Interviewer: The target is a DUF6966 domain-containing protein from Acinetobacter: MENESLESIIEKLIALFEEFDLKNWEKAYSDMLLCLKEDPEYAKYQLRINFGGMGSFNDLILHRDGVPLIEENDYLNELRKQLYAYLT

The starting binder is an antibody Fv: VH: QVQLVQSGPEVKKPGASVKVSCKASGYRIKEANFSWVRQAPGQGLEWLGWILVNVGIANYAQKFQGRVTMTTDTSTSTASMELRSLRSDDTAVYYCAREGNDLVPEEPMRFAFWFDPWGQGTLVTVSS VL: DIQMTQSPVSLSASVGDRVTITCRASQSIGKFLNWYQQKPGRAPKLLIYYTDKLQTGGPSRFSGRGSETEFSLTISSLQPEDFATYYCQQYKSRYLTFGQGTKLEIK

This is the structural model for those sequences.
């Protein structure tokens, strides 16, 4: 029931990207987190454009040694849903 | 006002490579994703791929996988596409286009996307 | 890949005519379809997005409809500036595709 802040959701995503060595995603979301304070509409727009295309955030699947993970991807999917709710 | 200005026409031999650039003005390059679309003479539109600018990851149409590279340079507000191993049937006008988006409440986890504006086009001619 | 087939390939019509162009998808694309207008020597221009939403500032004589596999673009009263080639484009799949185009000529 409880809603996390947009900042908290992004911080959790960054931690996942860091854990799985997804450097491009980690840097992009870190930059958007910094931008959120100064220009929240721009930051939200940048997050939103990740939900539509091929190879986008929606296509991201977490792997270890080439094997997709279950619990970690369920967590990622939950964070995606929470993030989407803030962008709508 | 957002504008996309492309590099000038190119004439190439088969087997060569070409790099087409697209400079954005009126906004920062990281504000939108970009696609590349081509149009052979007298033919329709063919999508080559797009680049997710804020992440720096590109997705290419299957036909061009292995021959195309798309990049951005934020310091010059420029998107670029390089097409390698050119053939005569690669002769076309090459367009860059900016992605727009809007909410679509009926489709969770998706947004409407379109291409607007487009660059003026770059003619690439491949002839022996 | 999802193939988009437009009909007719070309047509001639008079100023004031009502014109309808169709677009069929080889598999369901929901409403993830756009229409573009391209005049000779010019880049394409967005006309309608998400099946039926007119781009801001676009002429109200243009309308779109459809879903799943069957779509149409209608011009209610053709104007001289409407002669152009019209393209539908799907973005449901990860490989975006355009219809082959419909060339509209003023008679």
């Amino acid at each position: 029931m409880e809603n996390e802040s947009l900042e908290s959701i992004i911080e959790k995503l960054i931690a996942l990207f860091e854990e799985f060595d997804l450097k491009n995603w980690e840097k992009a979301y870190s930059d958007m987190l910094l931008c959120l304070k100064e220009d929240p509409e721009y930051a939200k727009y940048q997050l939103r454009i990740n939900f539509g295309g091929m190879g986008s955030f929606n296509d991201l699947i977490l792997h270890r040694d080439g094997v997709p993970l279950i619990e970690e991807n369920d967590y990622l999917n939950e964070l995606r849903k929470q993030l989407y709710a803030y962008l709508t | 006002q957002v504008q996309l200005v492309q590099s000038g026409p190119e004439v190439k031999k088969p087997g060569a490579s070409v790099k087409v650039s697209c400079k954005a003005s009126g906004y920062r390059i990281k504000e939108a994703n970009f696609s590349w679309v081509r149009q052979a003479p007298g033919q329709g539109l063919e999508w080559l791929g797009w680049i997710l600018v804020n992440v720096g990851i590109a997705n290419y149409a299957q036909k061009f996988q292995g021959r195309v590279t798309m990049t951005t340079d934020t310091s010059t507000s420029t998107a670029s596409m390089e097409l390698r191993s050119l053939r005569s049937d690669d002769t076309a006008v090459y367009y860059c286009a900016r992605e727009g988006n809007d909410l679509v409440p009926e489709e969770p986890m998706r947004f409407a996307f379109w291409f607007d504006p487009w660059g003026q086009g770059t003619l690439v001619t491949v002839s022996s | 890949d999802i193939q988009m087939t437009q009909s007719p390939v070309s047509l001639s019509a008079s100023v004031g005519d009502r014109v309808t162009i169709t677009c069929r998808a080889s598999q369901s694309i929901g409403k993830f379809l756009n229409w573009y207008q391209q005049k000779p020597g010019r880049a394409p221009k967005l006309l309608i997005y998400y099946t039926d939403k007119l781009q801001t500032g676009g002429p109200s004589r243009f309308s779109g409809r459809g879903s799943e596999t069957e779509f149409s673009l209608t011009i209610s009263s053709l104007q001289p500036e409407d002669f152009a080639t019209y393209y539908c484009q799907q973005y449901k799949s990860r490989y975006l595709t355009f219809g082959q185009g419909t060339k509209l000529e003023i008679k």

How does it sit?

Designer: These structures and outcomes come from a prediction model, so real binding may differ. Numbering is sequential along each chain. Binder residues carry HC or LC, for heavy or light chain, and unlabelled residues are the target's.

HC CDR1 meets Y45, Q46 and I49. HC CDR2 lies against N24 and W25 and reaches the loop around M54, which LC CDR3 also touches. HC CDR3 covers R48, F51 and the helix bearing R80, K81 and Y84.

Interviewer: The first step substitutes K to Q at HC position 30 and M to Q at HC 109. The lysine's backbone hydrogen-bonds to Q46, and the methionine rests on R80, K81 and Y84. What is the expected outcome?

Designer: Likely comparable to the parent, the best design so far, which stays. HC Q30 only grazes Y42. HC Q109 keeps the Y84 contact and a backbone bond to N58, which may be enough here.

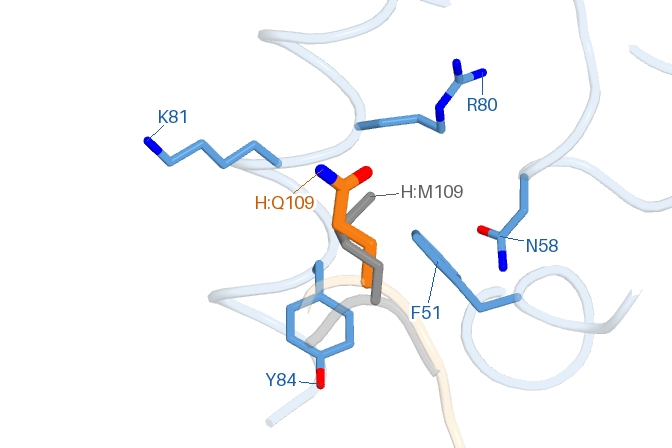
M to Q at HC 109 near N58, R80, K81 and Y84, with the old side chain gray, the new one orange and target residues blue. Dashes in these pictures mark polar contacts in a single prediction; some don't hold up in repeat predictions, and the text doesn't count them.

Interviewer: Would L to R at HC 52, where leucine leans on W25, strengthen the grip?

Designer: No, the predicted grip weakens, so we drop it. The model cannot place this variant confidently. A long, charged side chain probably fits poorly where leucine meets the tryptophan ring.

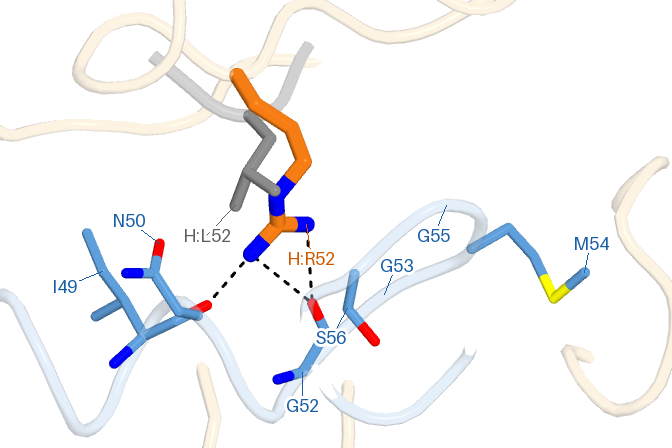
L to R at HC 52 with I49, N50 and the G52 to S56 loop.

Interviewer: Next, in HC: N to Y at 101, P to S at 108, F to Y at 111 and F to M at 113. HC N101 hydrogen-bonds to R48, HC F111 contacts R48, F51 and Y84, and the others hardly engage. Does this weaken binding?

Designer: No, predicted binding looks unaffected, and the parent stays. HC Y101 settles on I49 and HC M113 on G52, while HC M109 loses Y84. Gains and losses may cancel.

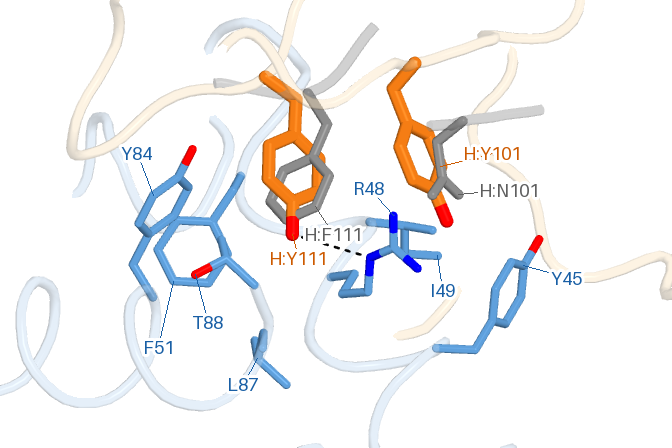
F to Y at HC 111 and N to Y at HC 101 near R48, I49, F51 and Y84.

Interviewer: Now HC takes N to K at 54, V to Y at 55, R to K at 98 and N to D at 101. HC N54 bonds to Q46, HC V55 sits against N24, W25 and A28, HC R98 brushes Y45, and HC N101 bonds to R48. Help or hurt?

Designer: It hurts badly in the prediction and is discarded. No reliable pose emerges. Larger residues may crowd the CDR2 contact, but no single substitution can be blamed.

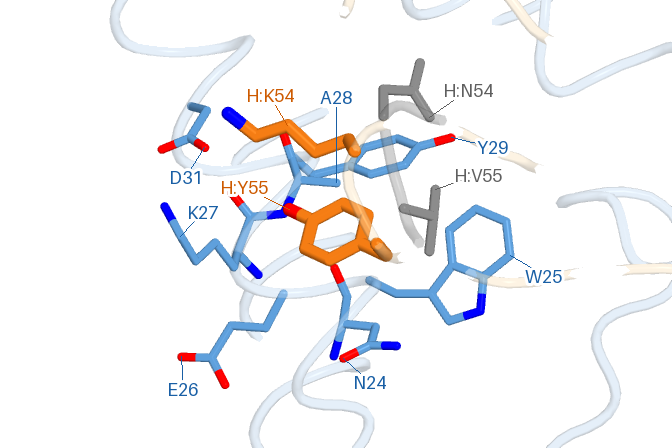
V to Y at HC 55 and N to K at HC 54, laid onto the parent's pose near N24, W25 and A28.

Interviewer: Is I to R at HC 57 bad news? The isoleucine touches N24 and W25.

Designer: Yes, modelled binding suffers, so isoleucine stays. The pose is again uncertain. As at HC 52, arginine's length and charge seem ill suited beside W25.

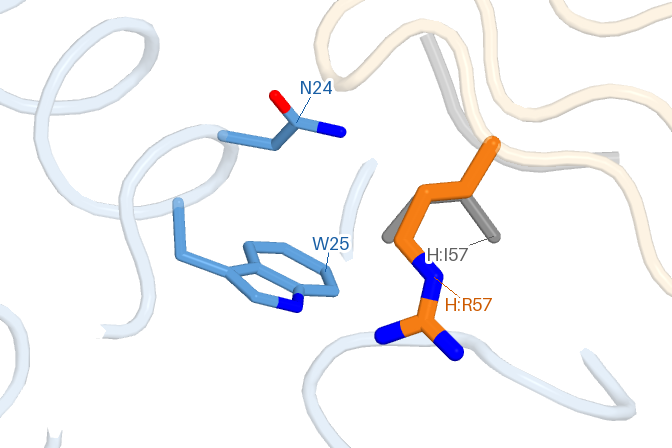
I to R at HC 57 beside N24 and W25.

Interviewer: What do you expect from N to I at HC 54 with L to F at HC 103? The asparagine bonds to Q46's side chain and backbone, and the leucine meets T88.

Designer: Binding is likely impaired, and we keep neither. HC F103 still meets T88. HC I54 touches A28 and Q46, but its side chain cannot hydrogen-bond, and HC N33 loses its bond to I49. Those missing polar links are a plausible cause.

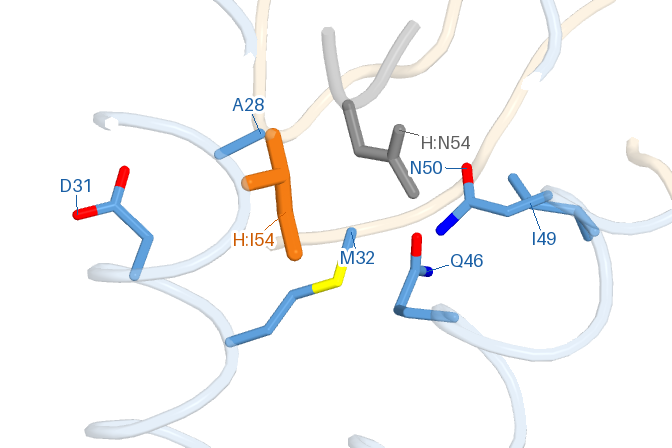
N to I at HC 54 among A28, M32, Q46 and N50.

Interviewer: LC R94 lies against M54. Would R to T there tighten the hold?

Designer: No, computed binding stays roughly level, and arginine remains. Threonine also reaches M54, suggesting the positive charge matters little here.

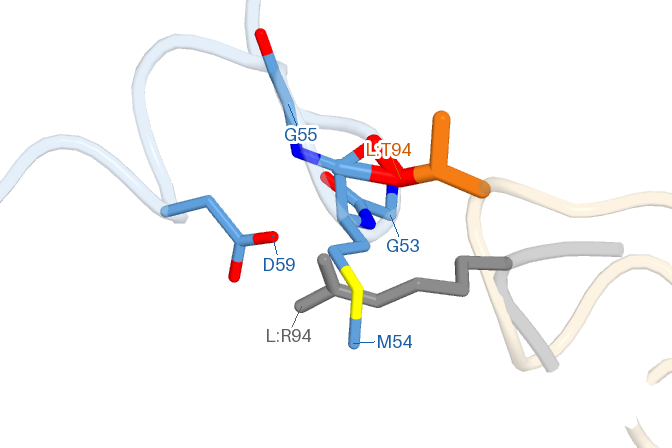
R to T at LC 94 near G53, M54 and G55.

Interviewer: Does A to S at HC 32, which only skims Y45 and I49, weaken binding?

Designer: No, the prediction hardly moves, so the parent stands. Serine skims the same residues, and its hydroxyl apparently finds no partner on the target.

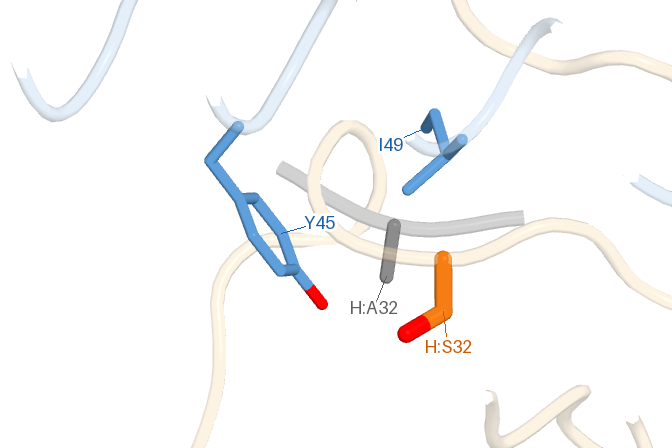
A to S at HC 32 beside Y45 and I49.

Interviewer: HC E31 bonds to Y45 and Q46 through its backbone. Does E to D help or hurt?

Designer: It helps predicted binding, and this becomes the parent. HC D31 nestles against Y42 and hydrogen-bonds to Y42 and Q46, keeping the backbone bond to Y45. The charge is unchanged, so the shorter side chain probably just positions its carboxylate better.

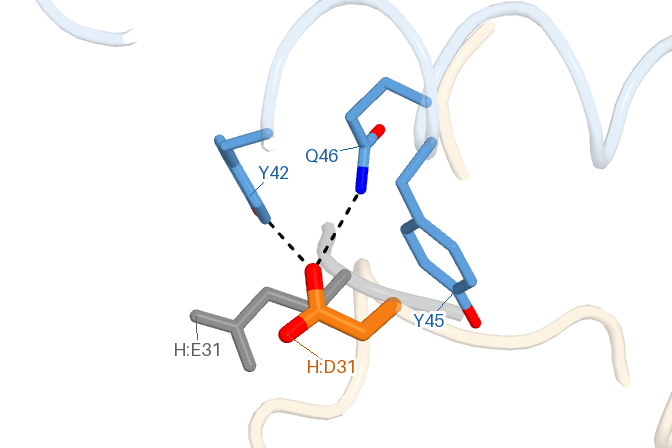
E to D at HC 31 with Y42, Y45 and Q46.

Interviewer: The next step makes D to V at HC 31, I to V at HC 57, N to W at HC 101 and E to W at HC 107. The old residues meet, respectively, Y42 and Q46, N24 and W25, R48, and just barely Y84. Bad news?

Designer: Yes, predicted binding falls sharply, and all are dropped. HC V31 loses the side-chain hydrogen bonds and HC V57 loses W25. HC W101 spreads over Y45, R48 and I49, while HC W107 hardly engages. Added hydrophobic bulk may not repay the lost polar bonds, though the effects cannot be separated.

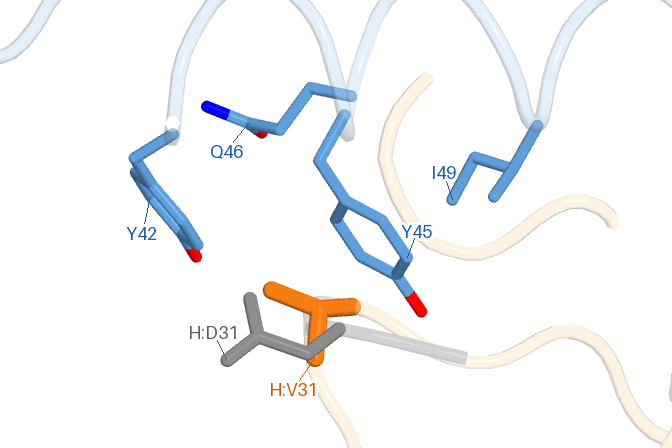
D to V at HC 31 near Y42, Y45, Q46 and I49.

Interviewer: What is the forecast for G to D at HC 56, which grazes N24, plus V to I at HC 104, which has no lasting contact?

Designer: Likely similar to the parent, which we retain. HC D56 makes a backbone bond to N24 and HC I104 brushes Y84. Neither new side chain seems to contribute much.

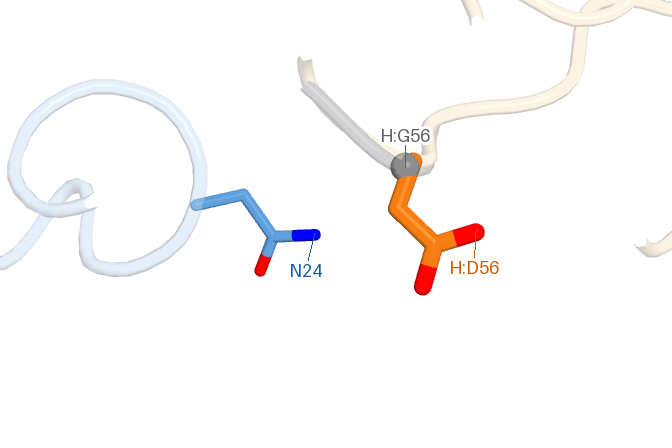
G to D at HC 56 beside N24.

Interviewer: Would R to G at HC 110 with S to D at LC 93 strengthen the grip? The arginine lightly touches N58 and Y84, and the serine has no steady partner.

Designer: Yes, the predicted gain is large, and both carry forward. HC G110 bonds to Y84 through its backbone, and LC D93 pairs backbone to backbone with M54. HC N54 gains a bond to N50, though HC D31 loses its side-chain bond to Q46. Flexible glycine may let the loop settle closer, and both changes reduce positive charge, but neither is tested alone.

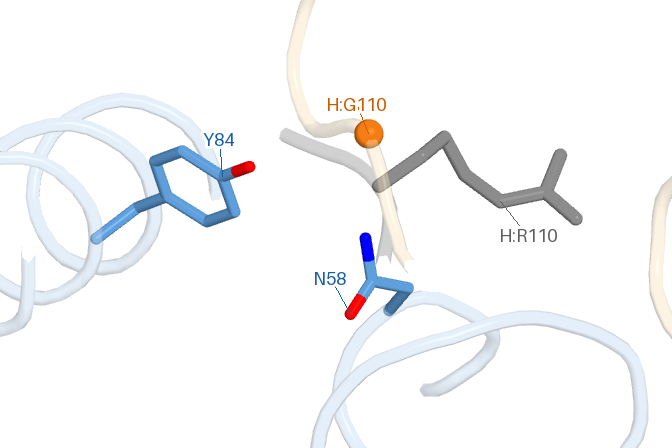
R to G at HC 110 with N58 and Y84.

Interviewer: Then HC takes I to T at 57, N to P at 101, M to L at 109 and F to V at 111. In this parent, HC I57 touches W25, HC N101 touches I49, HC M109 covers F51, R80, K81 and Y84, and HC F111 lies on G52 and G53. Does binding weaken?

Designer: No, it is expected to strengthen, making this the parent. HC P101 rests on Y45 and I49, and HC V111 on F51 and G52. HC L109 holds R80, K81 and Y84, with a backbone bond to N58, while HC T57 barely engages. Compact nonpolar residues may fit CDR3 more snugly, and proline may stiffen it, but the credit belongs to the set.

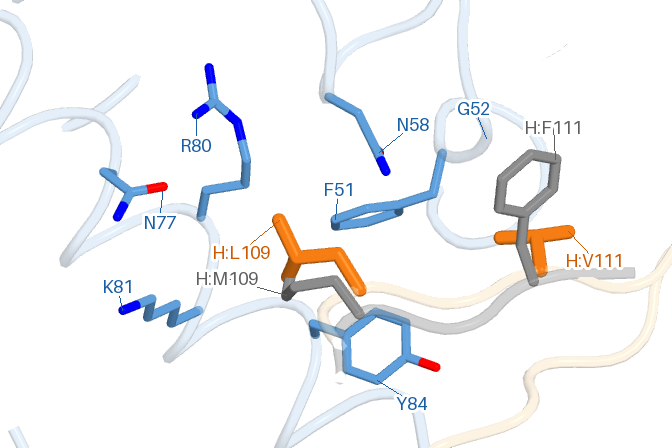
M to L at HC 109 and F to V at HC 111 near F51, G52, R80, K81 and Y84.

Interviewer: Now K to R at HC 30, L to F at HC 103, L to G at HC 109 and Y to P at LC 95. The lysine grazes Y42 and Q46, and HC L103 contacts R48, Y84, L87 and T88. HC L109 sits as you described, and the tyrosine meets M54. Help or hurt?

Designer: It hurts modelled binding severely, so the parent stays. HC F103 and LC P95 lose steady contact, HC G109 merely brushes N58, and HC R30 remains peripheral. Losing so much nonpolar packing together is the likely reason.

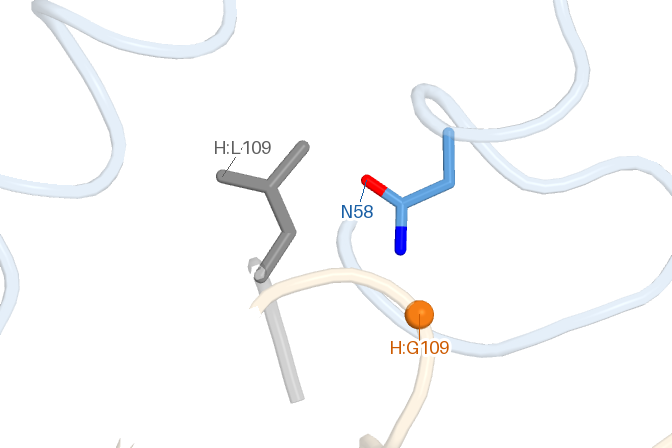
L to G at HC 109 near N58, with the parent laid onto the new pose.

Interviewer: HC P105 rests on T88. Is P to E there bad news?

Designer: Yes, expected binding drops, and proline is kept. Glutamate finds no stable partner, and contacts shift as far away as CDR1. Proline probably helps shape the loop as well as touching T88.

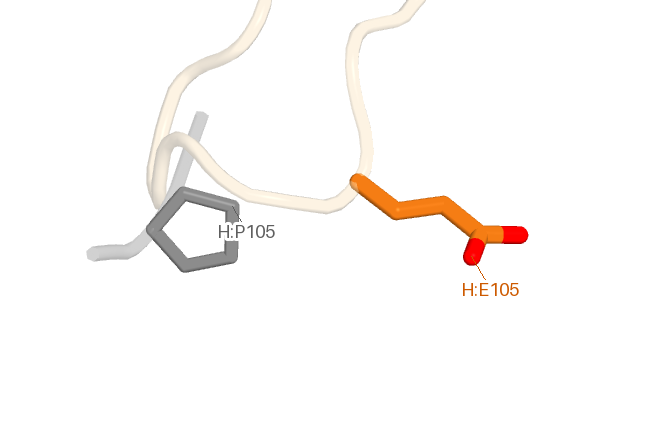
P to E at HC 105, with the parent laid onto the new pose and no target residue close enough to draw.

Interviewer: Which design comes out best overall?

Designer: The one with HC D31, T57, P101, L109, G110 and V111, plus LC D93. Its interface is confidently modelled, and its predicted binding is far better than the start's: VH: QVQLVQSGPEVKKPGASVKVSCKASGYRIKDANFSWVRQAPGQGLEWLGWILVNVGTANYAQKFQGRVTMTTDTSTSTASMELRSLRSDDTAVYYCAREGPDLVPEEPLGVAFWFDPWGQGTLVTVSS VL: DIQMTQSPVSLSASVGDRVTITCRASQSIGKFLNWYQQKPGRAPKLLIYYTDKLQTGGPSRFSGRGSETEFSLTISSLQPEDFATYYCQQYKDRYLTFGQGTKLEIK

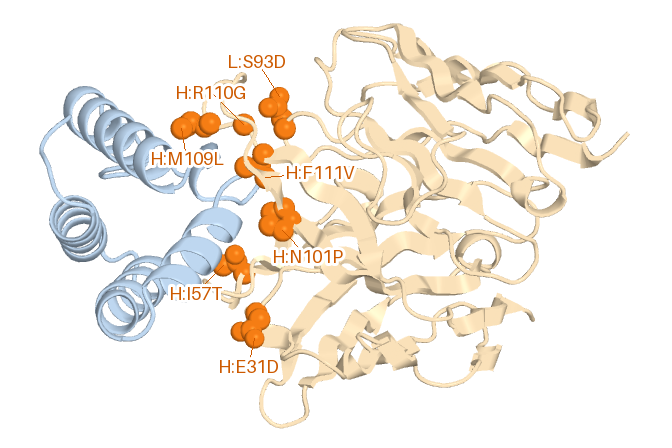
The final complex, with the target pale blue, the binder pale orange and side chains differing from the start as orange spheres.

Interviewer: So what does this target want?

Designer: The predictions favor short polar side chains near Y42, Q46 and N50, namely aspartate at HC 31 and asparagine at HC 54. Beside W25 they favor aliphatic residues at HC 52 and 55. In CDR3 they favor compact nonpolar ones: HC P101 against Y45 and I49, HC V111 against F51, and HC L103, P105 and L109 along the helix bearing Y84. HC G110 and LC D93 supply backbone bonds to Y84 and M54, with HC W50 and LC Y95 also holding the M54 loop.

They disfavor arginine at HC 52 or 57 and glutamate at HC 105. Replacing HC N54, enlarging HC L103 or trimming HC L109 to glycine also looks risky, although that evidence comes only from combined substitutions.